The target was a bacterial four-helix bundle protein, or possibly one domain of it. Its site was an extended, mostly helical surface on which aromatic and aliphatic side chains lay among polar and charged ones.

Target sequence: MSQFRFEKLDVWHKAIELAEAVYKVSANFPQREIYGLTSQIRRAVVSVSSNIAEGNGRPSNKEYIRFIEIAYASLMEVVSQLFIAQKLNFITEVQLVELKNQANDIARMLSGLRRSLQDR

The binder was a 94-residue minibinder that met this surface with an N-terminal loop and two helices.

Starting sequence: LFSPGPWSPEEREHLERGIQALERLIPLVAAAIRRLESRARAVERGAASGRLSPGEAERLRRLTRRDLRQARSDYALFLNMYAQLTRVREALAQ

Structure prediction before any mutation:
Amino acid sequence: MSQFRFEKLDVWHKAIELAEAVYKVSANFPQREIYGLTSQIRRAVVSVSSNIAEGNGRPSNKEYIRFIEIAYASLMEVVSQLFIAQKLNFITEVQLVELKNQANDIARMLSGLRRSLQDR
Amino acid sequence: LFSPGPWSPEEREHLERGIQALERLIPLVAAAIRRLESRARAVERGAASGRLSPGEAERLRRLTRRDLRQARSDYALFLNMYAQLTRVREALAQ
């Protein structure tokens, strides 16, 4: 019981920290991207945290697993968009590595949480 | 999001870090909303002055409205999370 709460809290707060970091770096994207990459990456990163929180309120593990899978897919979208941003020189390679490492940590936690829920 | 019960020091630390991250994130979302609102006004000025054709103005209105709805929804979500988590923190202090 408390181990699942710890795992959910850990991955959730890291998802919020990633959202903060993405909002900060995307604030410096060129204004021409306001409806494009800026909008898309912000939508994707918010979806990570919101799906973790939404799944936690579900009565069954199968329903929670579905939200965790959506969060994982959203996280992969964030990573893809970070690579695009770096290719376009909107962020540096150092920023890309830092954000990708944050995303990889979250991905490992989501995978672990999904496996734990499946074993029930 | 989080049920009551005995909380470990590690769980309390993660809760506090999440609350603090929300406290930093929420103003950034609010600033993004303000920028989109300013953009919406600029679109209307461009339409009125003739710098934007009617078709261009309508396209930009639709994109701005879409992104404002999303940003406002995200803002409300984070405020709700913040309110819930601060209630949990308060309950744990008692």
């Amino acid at each position: 019981m408390s181990q699942f709460r710890f795992e959910k809290l850990d991955v959730w707060h890291k998802a919020i920290e990633l959202a903060e970091a993405v909002y900060k770096v995307s604030a410096n994207f060129p204004q021409r991207e306001i409806y494009g990459l800026t909008s898309q990456i912000r939508r994707a990163v918010v979806s990570v945290s919101s799906n973790i929180a939404e799944g936690n309120g579900r009565p069954s593990n199968k329903e929670y697993i579905r939200f965790i899978e959506i969060a994982y897919a959203s996280l992969m979208e964030v990573v893809s968009q970070l690579f695009i941003a770096q290719k376009l020189n909107f962020i540096t390679e150092v920023q890309l590595v830092e954000l990708k490492n944050q995303a990889n940590d979250i991905a490992r936690m989501l995978s672990g949480l999904r496996r734990s829920l499946q074993d029930r | 999001l989080f049920s009551p019960g005995p909380w470990s020091p590690e769980e309390r630390e993660h809760l506090e870090r999440g609350i603090q991250a929300l406290e930093r994130l929420i103003p950034l979302v609010a600033a993004a909303i303000r920028r989109l609102e300013s953009r919406a006004r600029a679109v209307e000025r461009g339409a009125a002055s003739g710098r934007l054709s009617p078709g261009e103005a309508e396209r930009l209105r639709r994109l701005t409205r879409r992104d404002l709805r999303q940003a406002r929804s995200d803002y409300a979500l984070f405020l709700n999370m913040y309110a819930q988590l601060t209630r949990v923190r308060e309950a744990l202090a008692q």

Every structure and every effect on binding described here came from a computational model, and none was measured. Each variant was made from the incumbent, the best design up to that point, and compared with it. All mutations were in the binder.

The first variant, D67→N, neutralized a helix 2 aspartate that hydrogen-bonded to target S39. Predicted affinity was essentially unchanged, and the starting design remained the incumbent. Asparagine kept the bond and also rested against target Y35, suggesting that the bond needed no charge, although two polar contacts elsewhere were lost.

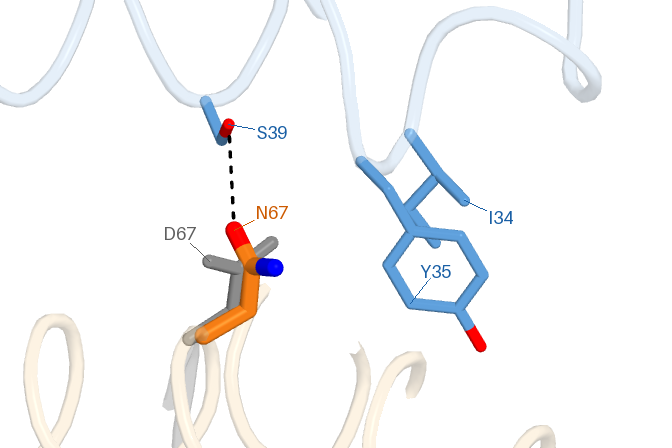
D67→N beside target I34, Y35 and S39, with the old side chain in gray, the new one in orange and target residues in blue. Only one of the repeated predictions is pictured each time, with dashes for its possible hydrogen bonds; the description keeps to bonds found in a majority of the models.

T64→Y and R66→W replaced two helix 2 residues that hydrogen-bonded to target Y35, the arginine to its backbone. The variant ranked lower. Y64 found no stable partner, and W66 only grazed target S39 and R43. Losing both bonds was a plausible cause, but the two mutations could not be separated.

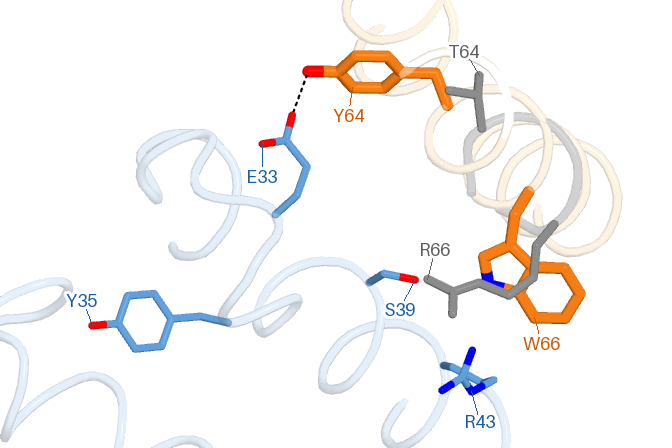
T64→Y and R66→W with target E33, Y35, S39 and R43.

L1→I altered the N-terminal residue, which touched target A53 and N56, and V29→L a helix 1 residue lying against target Y23. Predicted affinity fell sharply. I1 contacted target K8, W12 and N56, and L29 stayed on target Y23, while binder E11 lost its backbone bond to target F6 and binder H14 left target L9. These modest shifts did not clearly explain so large a fall.

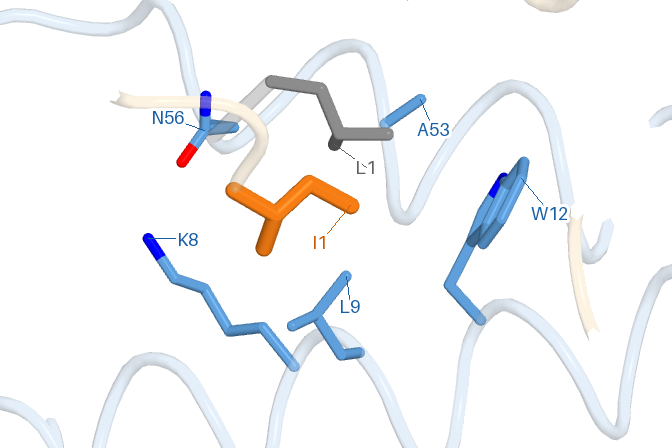
L1→I among target K8, L9, W12, A53 and N56.

L22→D changed a helix 1 leucine seated against target W12 and I16. It was predicted to weaken binding greatly, and the binder could no longer be placed with confidence. A carboxylate gives up favorable hydration when buried, and these two hydrophobic partners probably offered little in return.

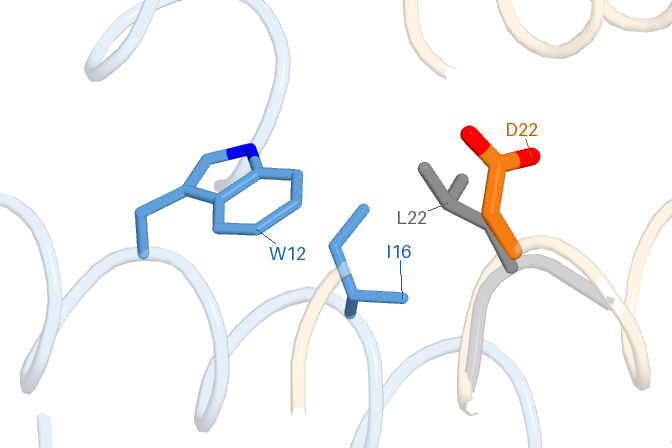
L22→D laid onto the earlier design's pose, beside target W12 and I16.

R17→S replaced a helix 1 arginine that touched target H13 and formed a salt bridge with target E17. It came with V29→L, again at the contact with target Y23. The pair came out behind in the prediction. Both positions kept their packing partners, but the salt bridge went, as did binder H14's contacts with target H13 and binder E11's bond to target F6. That bond had vanished in both V29→L variants, hinting that leucine displaced the helix, though the mutation was never tested alone.

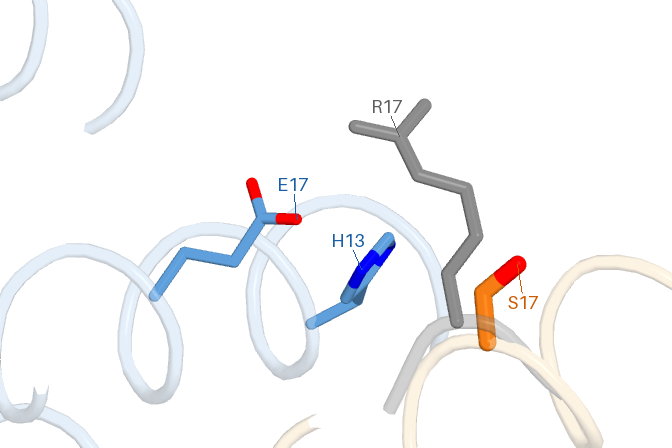
R17→S with target H13 and E17.

Farther along helix 1, R39→I changed a residue that only brushed target Q31 and Y35. Predicted affinity rose, and the variant became the incumbent. Isoleucine lay lightly against target I34 and Y35, and a hydrogen bond to target H13 passed from binder H14 to binder R17. A compact nonpolar side chain probably suited this hydrophobic patch better than a flexible cation.

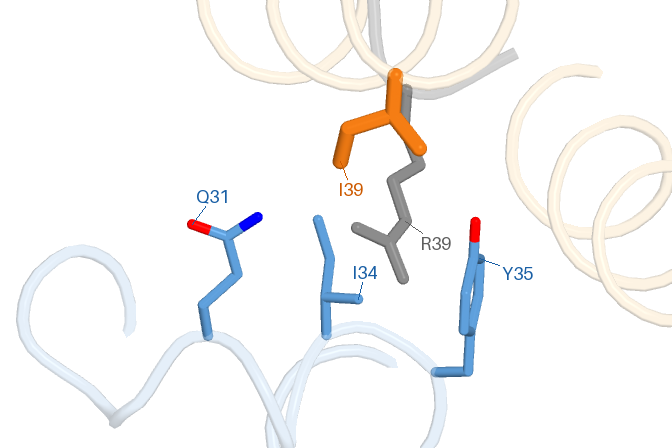
R39→I near target Q31, I34 and Y35.

W7→Y exchanged the loop aromatic resting on target R5 and L9, while L79→A shortened a helix 2 residue with no consistent target contact. The predicted effect was positive, and both mutations were carried forward. Tyrosine kept the same partners and alanine gained none, so the contacts revealed neither the reason nor the mutation responsible.

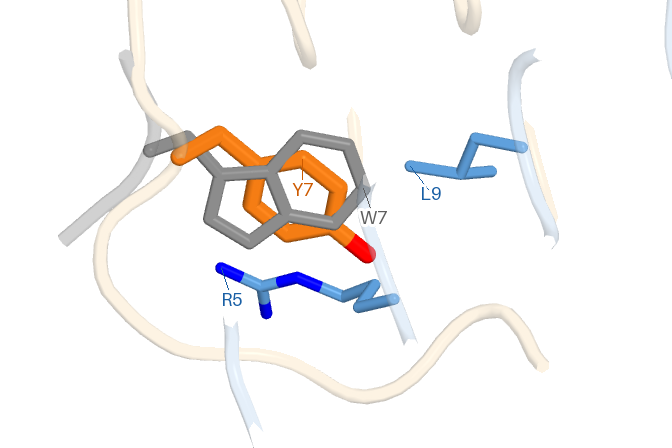
W7→Y against target R5 and L9.

L1→E replaced a leucine that by now touched target K8, L9, W12, A53 and N56, and A32→M enlarged a helix 1 residue at the fringe of target Y23 and R42. This variant ranked below the incumbent. M32 reached target I34, but binder I39 lost that contact, E1 disengaged, and binder F2 left target L9 and W12. Either the new terminal charge or competition for target I34 might have been responsible.

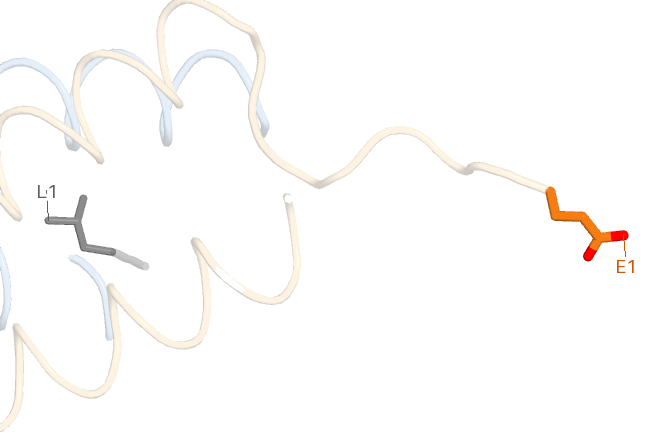
L1→E with the old binder laid onto the new pose and no target residue close enough to draw.

L1→T changed the same leucine, together with L77→F, where helix 2 met target S50. The variant came out far behind in the prediction. T1 made no lasting contact, binder F2 again left its partners, and binder P6 lost its backbone bond to target R5. F77 remained on target S50. The loosened loop and the bulk of the new ring were both candidate causes at this stage.

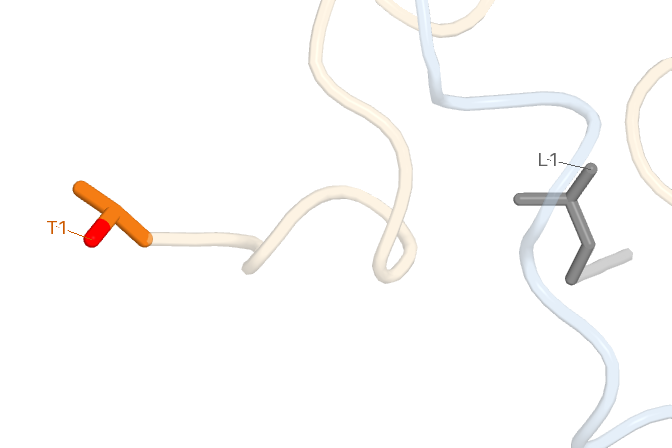
L1→T with the old binder laid onto the new pose and no target residue within drawing range.

In helix 1, E10→F replaced a residue lying on target F6, and R24→H one salt-bridged to target E20. Predicted affinity fell steeply. Both new side chains still touched those partners, but the salt bridge was gone. Histidine, shorter and mostly neutral, was probably a poor substitute for arginine, although F10 may have contributed.

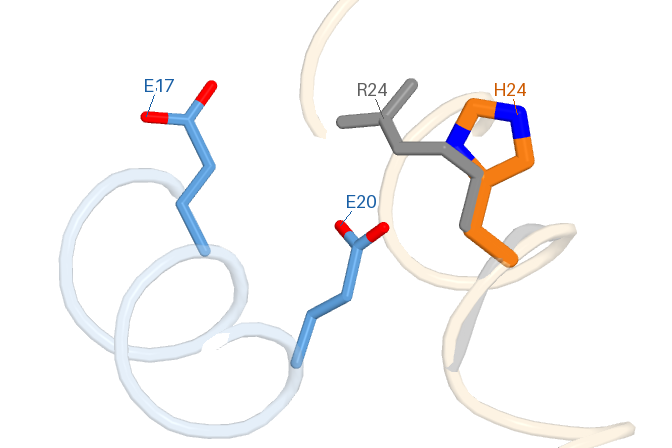
R24→H with target E17 and E20.

H14→S shortened a helix 1 residue touching target F6, L9, D10 and H13, and R66→A removed the side chain bonded to the backbone of target Y35. The prediction hardly moved, so the incumbent stayed. S14 retained target L9 and H13, while A66 had no stable contact. The arginine's bond thus looked dispensable, which shifted suspicion for the earlier T64→Y, R66→W result toward position 64 or the added bulk.

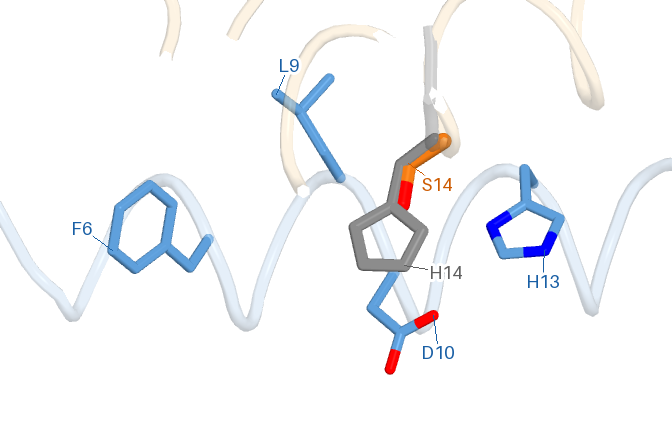
H14→S among target F6, L9, D10 and H13.

L77→V trimmed the leucine on target S50. The variant ranked about level and was not kept. Valine scarcely reached the serine, suggesting that close packing on this small polar residue contributed little.

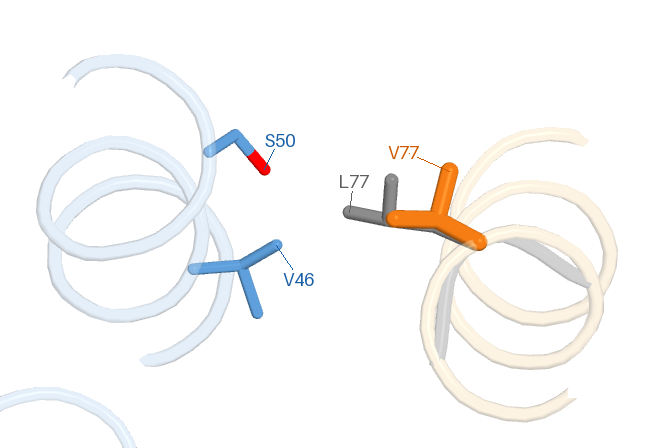
L77→V near target V46 and S50.

S3→E changed a loop residue in slight contact with target R5, and L25→H a helix 1 leucine nestled among target A19, E20 and Y23. The predicted effect was strongly negative, and no reliable binding pose emerged. Burying a polar imidazole in place of leucine was the likelier cause, though the glutamate could not be excluded.

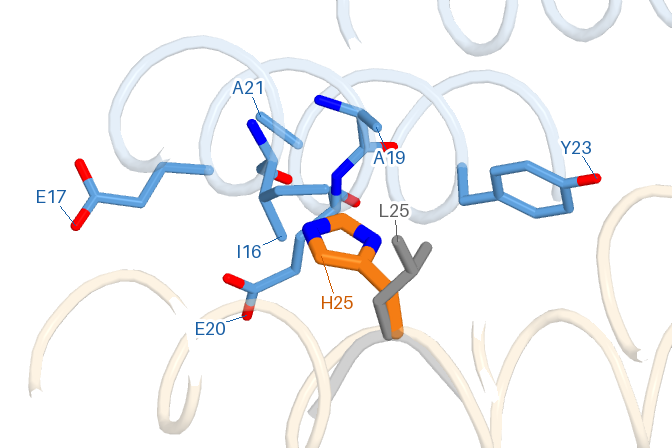
L25→H laid onto the earlier design's pose, with target residues including I16, A19, E20 and Y23.

E11→I replaced a helix 1 glutamate that formed a salt bridge with target R5, bonded to the backbone of target F6 and touched target L9. Alongside it, T64→F replaced the threonine bonded to target Y35. This variant ranked far lower, and its position on the target was uncertain. Neither new side chain could form hydrogen bonds, so the pair probably removed polar anchors at two separate parts of the site.

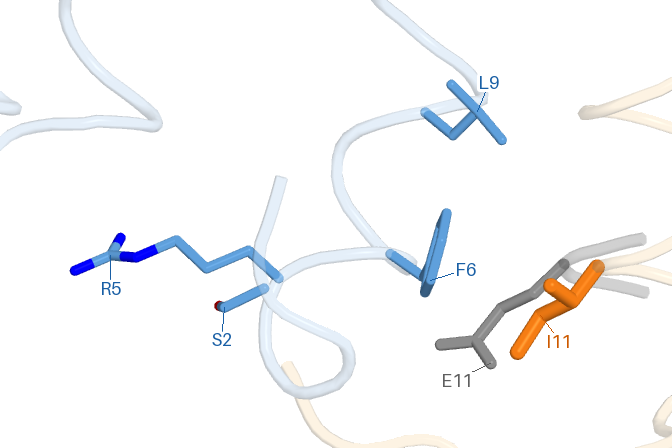
E11→I with target S2, R5, F6 and L9.

L1→T, at the leucine contacting target W12 and its neighbors, was then paired with L77→S opposite target S50. Predicted affinity held roughly steady, and the incumbent was retained. Neither new residue engaged the target, and binder F2 and P6 lost the same contacts as in the L1→T, L77→F variant. Those loop contacts therefore seemed expendable, pointing to F77 as the main cause of that earlier fall.

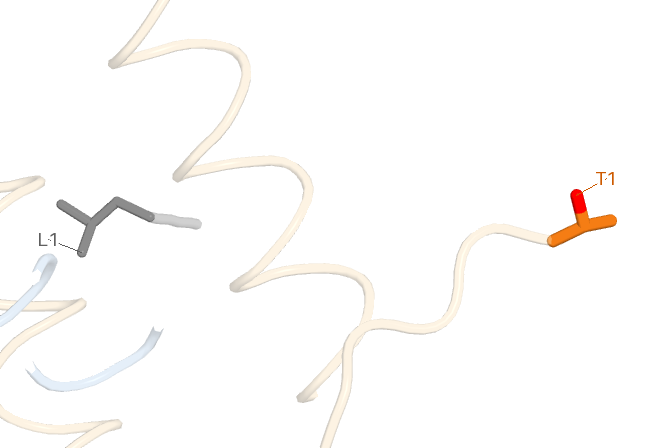
L1→T in the variant with L77→S, the old binder laid onto the new pose and no target residue near enough to show.

In helix 2, D67→E lengthened the residue bonded to target S39, and L85→A shortened one lying on target W12. The pair was predicted to strengthen binding, and this variant became the incumbent. E67 kept the bond and added packing against target Y35, while A85 only skimmed target W12. Binder S3 and D74 gained hydrogen bonds to target R5 and Y23, respectively, and binder I39 reached target Q31. Binder R66 lost its bond and binder M81 left target W12. A small reseating of the binder may have explained the gain, which could not be assigned to either mutation alone.

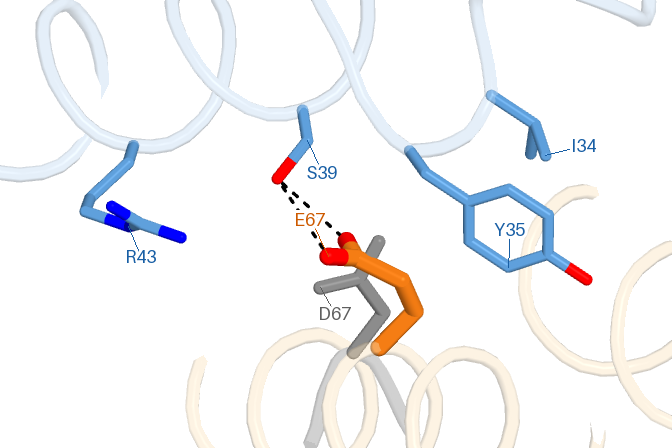
D67→E with target I34, Y35, S39 and R43.

P6→D changed a loop residue with a backbone bond to target R5, and L25→F enlarged the leucine among target A19, E20 and Y23. The prediction was close to a tie, and neither mutation was adopted. D6 preserved the bond, and F25 added target I16 to the leucine's partners, while binder D74 lost its bond to target Y23. Since a ring fitted here, histidine's polarity seemed a better explanation than its size for the earlier result.

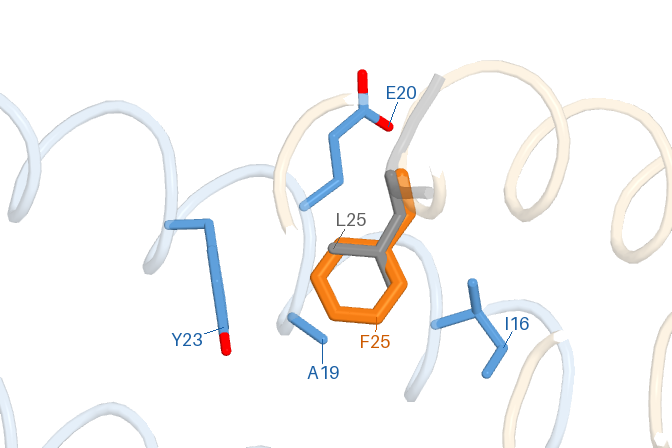
L25→F among target I16, A19, E20 and Y23.

L63→M altered a helix 2 contact with target Y35, and A85→G removed a methyl group that just reached target W12. The predicted effect was negligible, leaving the incumbent in place. Methionine still covered the tyrosine, apparently as well as leucine had, and glycine gave up a contact that was already marginal.

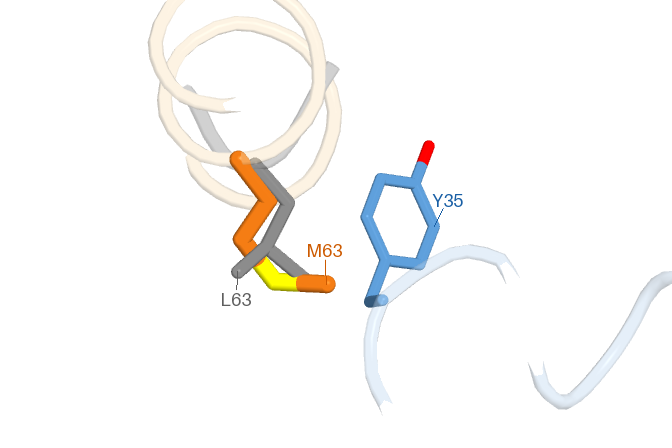
L63→M against target Y35.

The best design overall carried W7→Y, R39→I, D67→E, L79→A and L85→A. It ranked far higher than the starting design, and its interface was predicted with confidence.

Final sequence: LFSPGPYSPEEREHLERGIQALERLIPLVAAAIRRLESIARAVERGAASGRLSPGEAERLRRLTRRELRQARSDYALFANMYAQATRVREALAQ

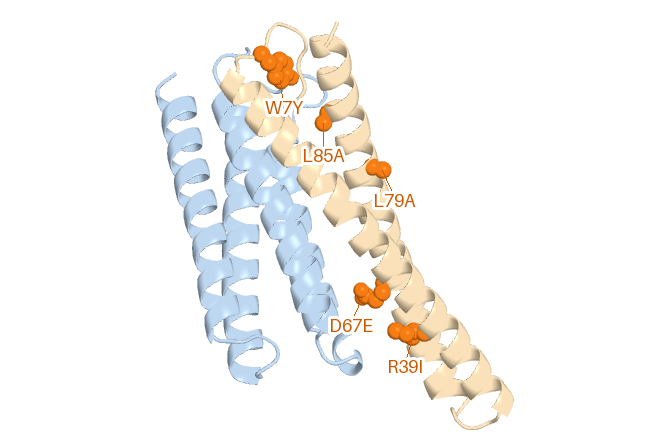
The final complex, with the target in pale blue, the binder in pale orange and side chains that differ from the start as orange spheres.

The predictions favored a nonpolar center on binder helix 1, with leucine at 22 against target W12 and I16, and leucine or phenylalanine at 25 against target A19, E20 and Y23. Around target I34 and Y35 they favored isoleucine over arginine at 39 and accepted leucine or methionine at 63. Position 67 supplied a hydrogen bond to target S39, from glutamate in the best design. Paired mutations suggested keeping binder E11 for target R5 and F6, binder R24 for target E20, and binder T64 for target Y35. Smaller side chains were tolerated at binder positions 1, 14, 66, 77, 79 and 85. The clearest thing to avoid was a buried carboxylate at 22, followed by phenylalanine at 77 and, less certainly, a polar ring at 25, leucine at 29 and aromatics at 64.